The target was an ABC transporter domain-containing protein from Galdieria.

Target sequence: MKGSFYTPLVVHGRALCYSPAQRDLLIDRLHLSLPPGSACIIQGANASGKSTFLRDLLNLGEHVSGWLQRNSGIHYLGENDKDSFRQDLTLYGCLKLFCRKAGMPYQEVSWALRAVNLIHVHDQKYSLLSQGQRKRASLARLLVVPRALWLLDEPTLALDTNSLTILEQIIHFHRMQGGCVVAATHTHIDIPDSTRIRLGDLDTL

Starting minibinder: MIELDDEQFDDFYDRFSERYKEEMLEAKKKLSSEELFELIKKRAREFLAENGVTSEDIAYRYARRLYFKIIQSKN

All structures and outcomes here were computed, with no experimental measurement behind them.

The first variant, F68E, ranked far lower than the starting design. Phe68, on the binder's third helix, had nestled among the target's Trp111, Ala115, Gln169, Ile170 and Phe173. With glutamate, the binder could not be placed reliably, probably because burying a charge in this largely hydrophobic patch was costly.

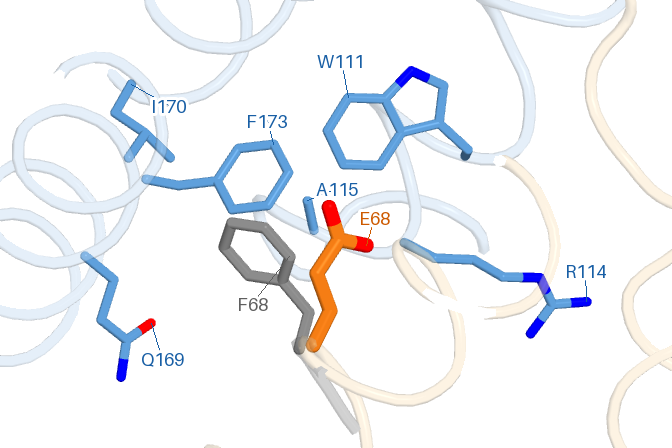
F68E overlaid on the earlier pose, with the old side chain gray, the new one orange, and target residues including Trp111, Ile170 and Phe173 blue. In every panel, a dashed line is a polar contact in that particular model; the discussion ignores those that don't recur across predictions.

I2L left predicted affinity about level, so the starting design remained the running best. The binder's loop residue Ile2 had rested against target Ile119 and His122, whereas leucine found no lasting partner, suggesting that those contacts contributed little.

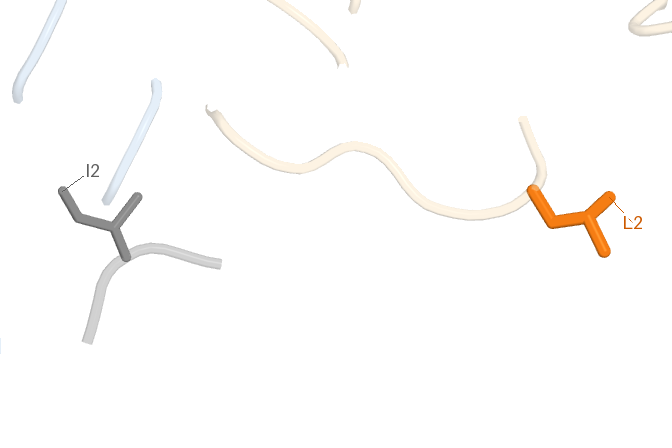
I2L with the old binder overlaid on the new pose and no target residue near enough to draw.

With Y60Q, predicted affinity fell. The third-helix tyrosine had hydrogen-bonded to target Gln177, and glutamine, perhaps too short, made no consistent contact. A new hydrogen bond from binder Arg65 to the backbone of target Gln107 did not compensate.

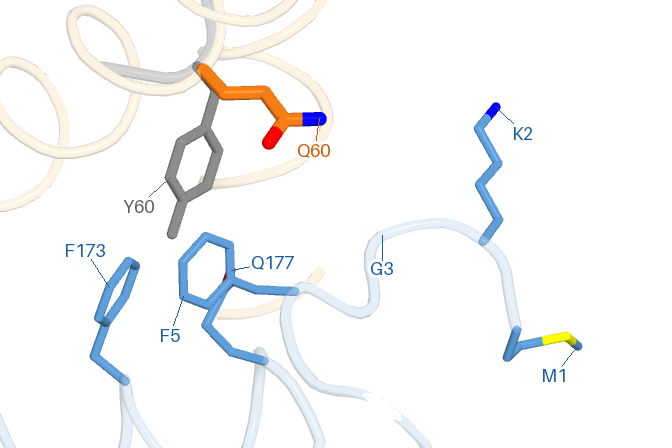
Y60Q beside target Phe5, Phe173 and Gln177.

R65Y raised predicted affinity and became the running best. On the third helix, Arg65 had leaned on target Trp111 while sitting near the target's similarly charged Arg114. Tyrosine kept the Trp111 contact, added packing against Ser110, Arg114 and Ile119, and hydrogen-bonded to Arg114. Less repulsion and broader packing plausibly outweighed the loss of binder Asp6's salt bridge to that arginine.

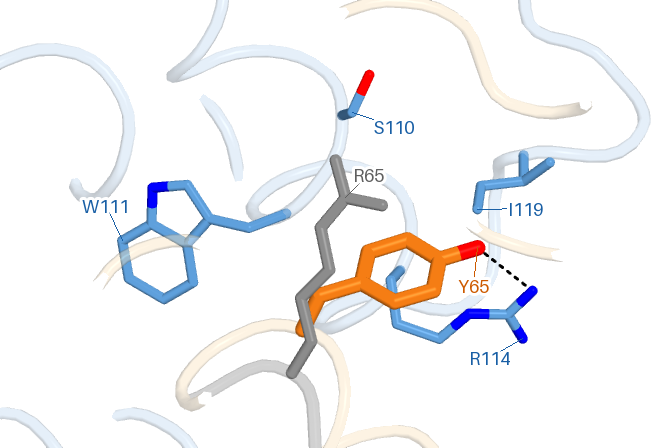
R65Y among target Ser110, Trp111, Arg114 and Ile119.

The first-helix replacement D10E ranked about the same as the running best. Asp10 had made no sustained contact, and the longer glutamate only grazed target Arg114, apparently too lightly for the opposite charges to help.

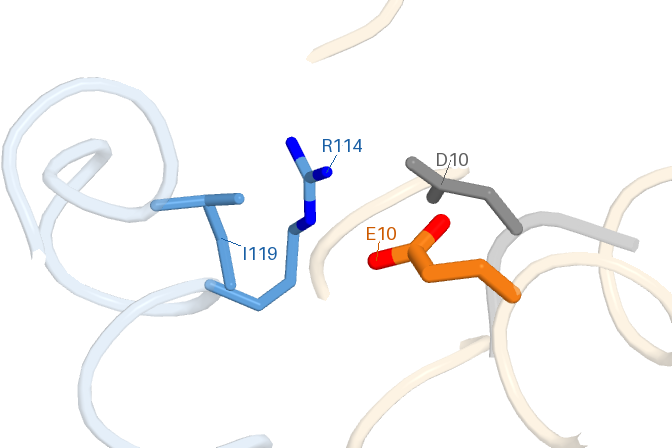
D10E near target Arg114 and Ile119.

Predicted affinity held steady with F9Y, also on the first helix. Either ring lay against target Ser110, so the hydroxyl seemed to add little, although binder Arg61 gained packing against target Glu108.

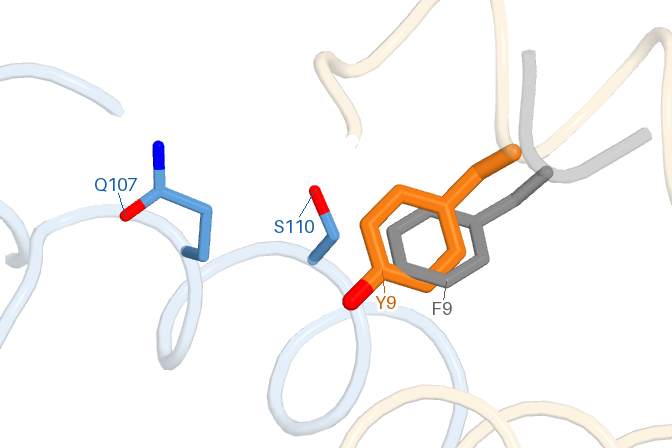
F9Y beside target Gln107 and Ser110.

F9W made no appreciable difference to the ranking. The larger ring met target Gln107 instead of Ser110, and the hydrogen bond to Ser110 passed from binder Asp6 to Asp10. These exchanges may have cancelled out, and Phe9 was retained.

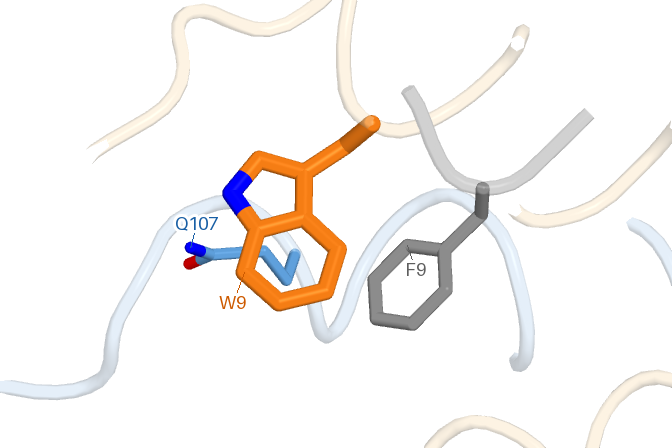
F9W near target Gln107, with the old binder overlaid on the new pose.

On the second helix, F37I caused a steep fall in predicted affinity. Phe37 had pressed against target Phe173 and Met176, and the variant had no dependable modelled placement. The shorter, branched isoleucine probably could not replace the ring's reach and flat face, despite being hydrophobic.

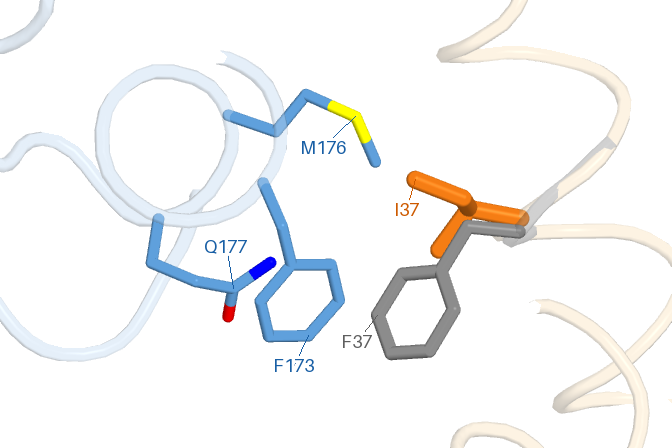
F37I overlaid on the earlier pose, with target Phe173, Met176 and Gln177.

The R64Y variant ranked far lower than the running best. Arg64, on the third helix, had combined a salt bridge to target Glu108 with packing against Trp111 and Phe173. Tyrosine could not supply that charge pairing, which may be why the binder's position became uncertain.

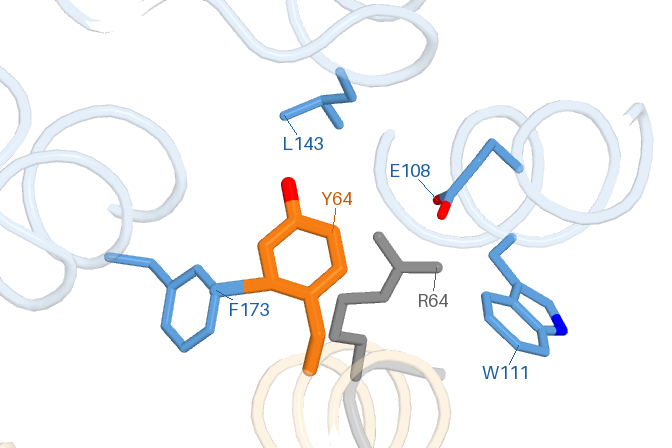
R64Y with target Glu108, Trp111, Leu143 and Phe173.

F68Y sent predicted affinity sharply down. The ring still met target Trp111, Ala115, Ile170 and Phe173, but no longer Gln169. Taken with the glutamate result, this suggested that the patch tolerated polar groups poorly, even a hydroxyl on an otherwise identical ring.

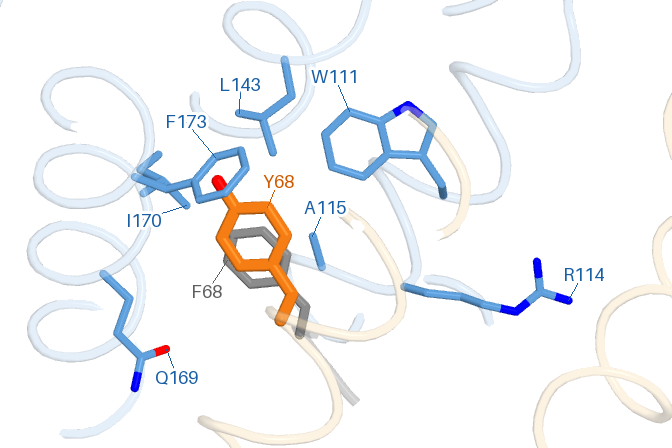
F68Y among target Trp111, Ala115, Gln169, Ile170 and Phe173.

K69W ranked higher and was carried forward alongside R65Y. Lys69, on the third helix, had lain against target Arg114, putting positive charges together. Tryptophan made no persistent target contact, so relief of repulsion was a likelier explanation than direct packing. Nearby contacts also rearranged: binder Asp6 and Phe9 moved from target Ser110 to Gln107, binder Arg61 reached target Pro105, and binder Tyr65 hydrogen-bonded to target Glu108. Binder Tyr60 lost its bond to target Gln177.

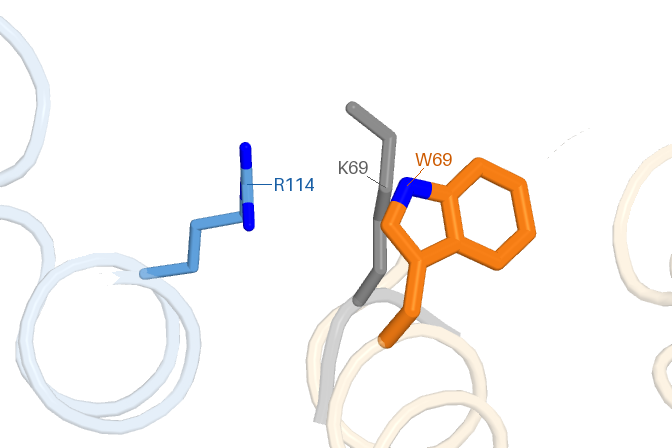
K69W beside target Arg114.

Against this new running best, R61M lowered predicted affinity. The third-helix arginine had packed against target Pro105 and formed a salt bridge with Glu108. Methionine merely brushed these residues and Gln107, and binder Tyr65 lost its bond to Glu108, pointing to a need for polar partners around that carboxylate.

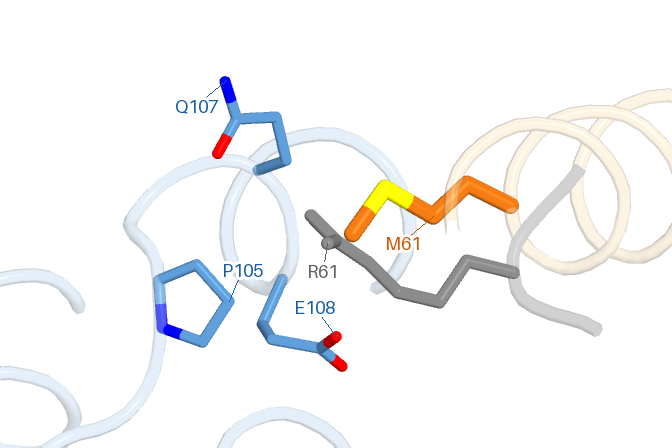
R61M with target Pro105, Gln107 and Glu108.

Predicted affinity fell with F9M. Methionine contacted target Gln107 as phenylalanine had, but binder Asp6 and Tyr65 lost their respective hydrogen bonds to target Gln107 and Glu108. Other contacts formed, yet the flexible side chain may have supported this region less well than a ring.

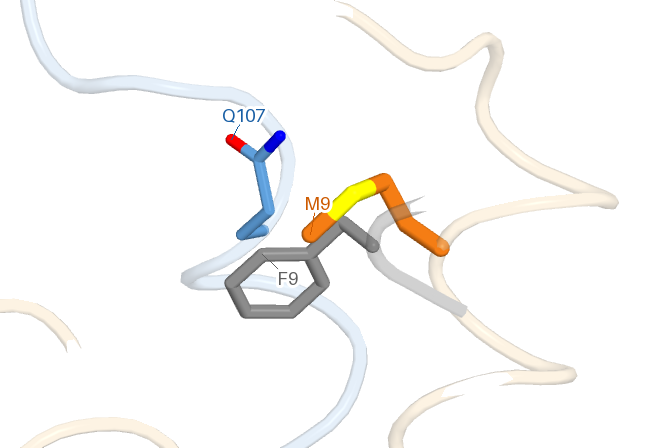
F9M near target Gln107, with the old binder overlaid on the new pose.

The F9H variant ranked lower than the running best. Histidine preserved the contact with target Gln107, while binder Tyr65 switched its hydrogen bond from target Glu108 to Arg114. The mixed gains and losses did not clearly explain the result, though the smaller, more polar ring may have packed less effectively.

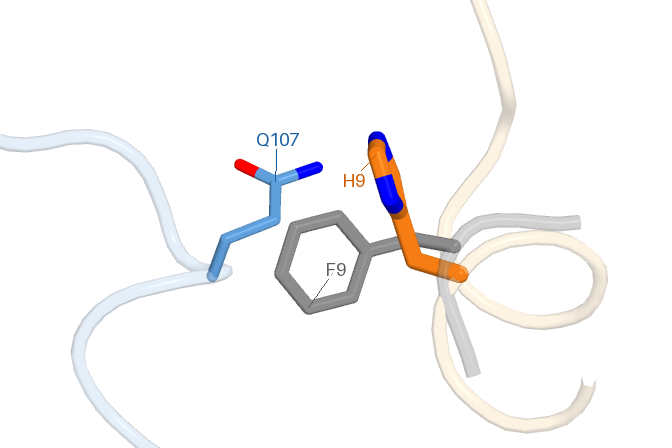
F9H near target Gln107, with the old binder overlaid on the new pose.

R61T brought a large fall in predicted affinity. Threonine lay against target Gln107 and Glu108 and hydrogen-bonded to the latter, but the salt bridge and Pro105 contact were gone. The binder shifted, and its Ser33 parted from target His172. As with methionine, the missing positive charge probably mattered, here compounded by shorter reach.

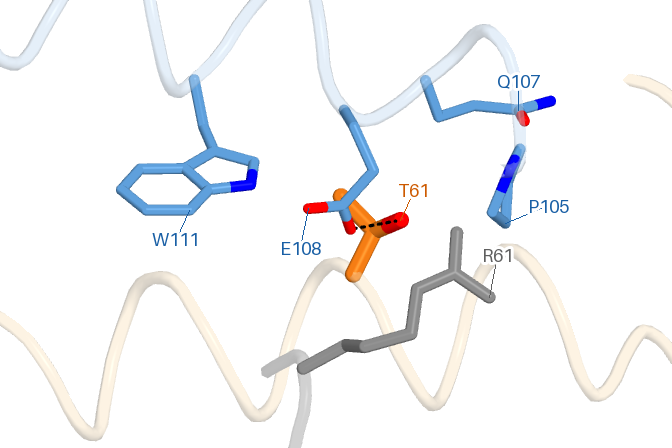
R61T beside target Pro105, Gln107, Glu108 and Trp111.

Q72N, near the end of the third helix, ranked lower. Gln72 had touched target Ala115 and hydrogen-bonded to its backbone and to Gln169. Asparagine, one methylene shorter, only skimmed them, presumably unable to bring its amide within bonding distance. Binder Phe68 also lost contact with Gln169.

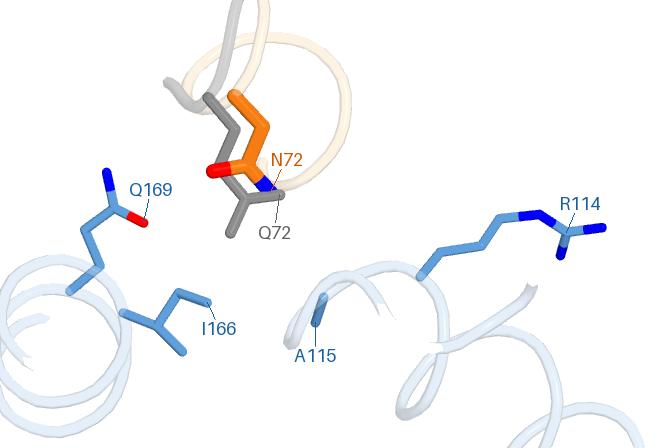
Q72N near target Arg114, Ala115, Ile166 and Gln169.

The best design overall carried R65Y and K69W. It ranked far higher than the start, and its interface was predicted with confidence.

Final sequence: MIELDDEQFDDFYDRFSERYKEEMLEAKKKLSSEELFELIKKRAREFLAENGVTSEDIAYRYARYLYFWIIQSKN

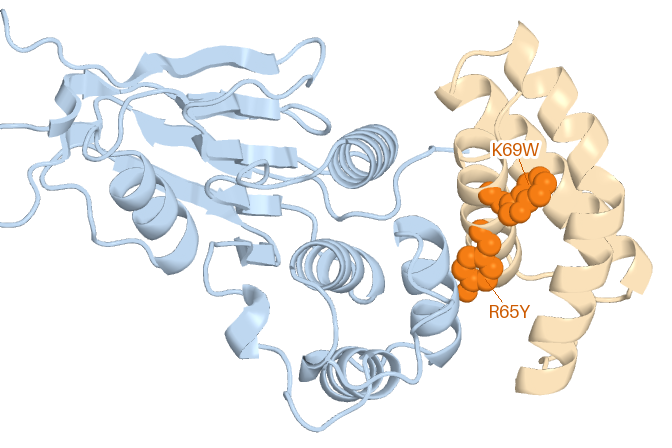
The final complex, with the target pale blue, the binder pale orange, and the R65Y and K69W side chains as orange spheres.

The predictions favored a core of phenylalanines from the binder's second and third helices: Phe37 against target Phe173 and Met176, and Phe68 in the patch around target Trp111, Ala115 and Ile170. Around that core, they favored long polar side chains, with binder Arg61 and Arg64 pairing with target Glu108, and binder Gln72 reaching target Ala115 and Gln169. Tyrosine suited binder positions 60 and 65, and position 9 accepted phenylalanine, tyrosine or tryptophan, while methionine and histidine ranked lower. The conservative replacements at binder positions 2 and 10 made little difference.

The predictions argued against positive charges at binder positions 65 and 69 near target Arg114, polar groups at 68, removing the ring at 37, giving up either arginine facing target Glu108, and shortening the side chain at 72.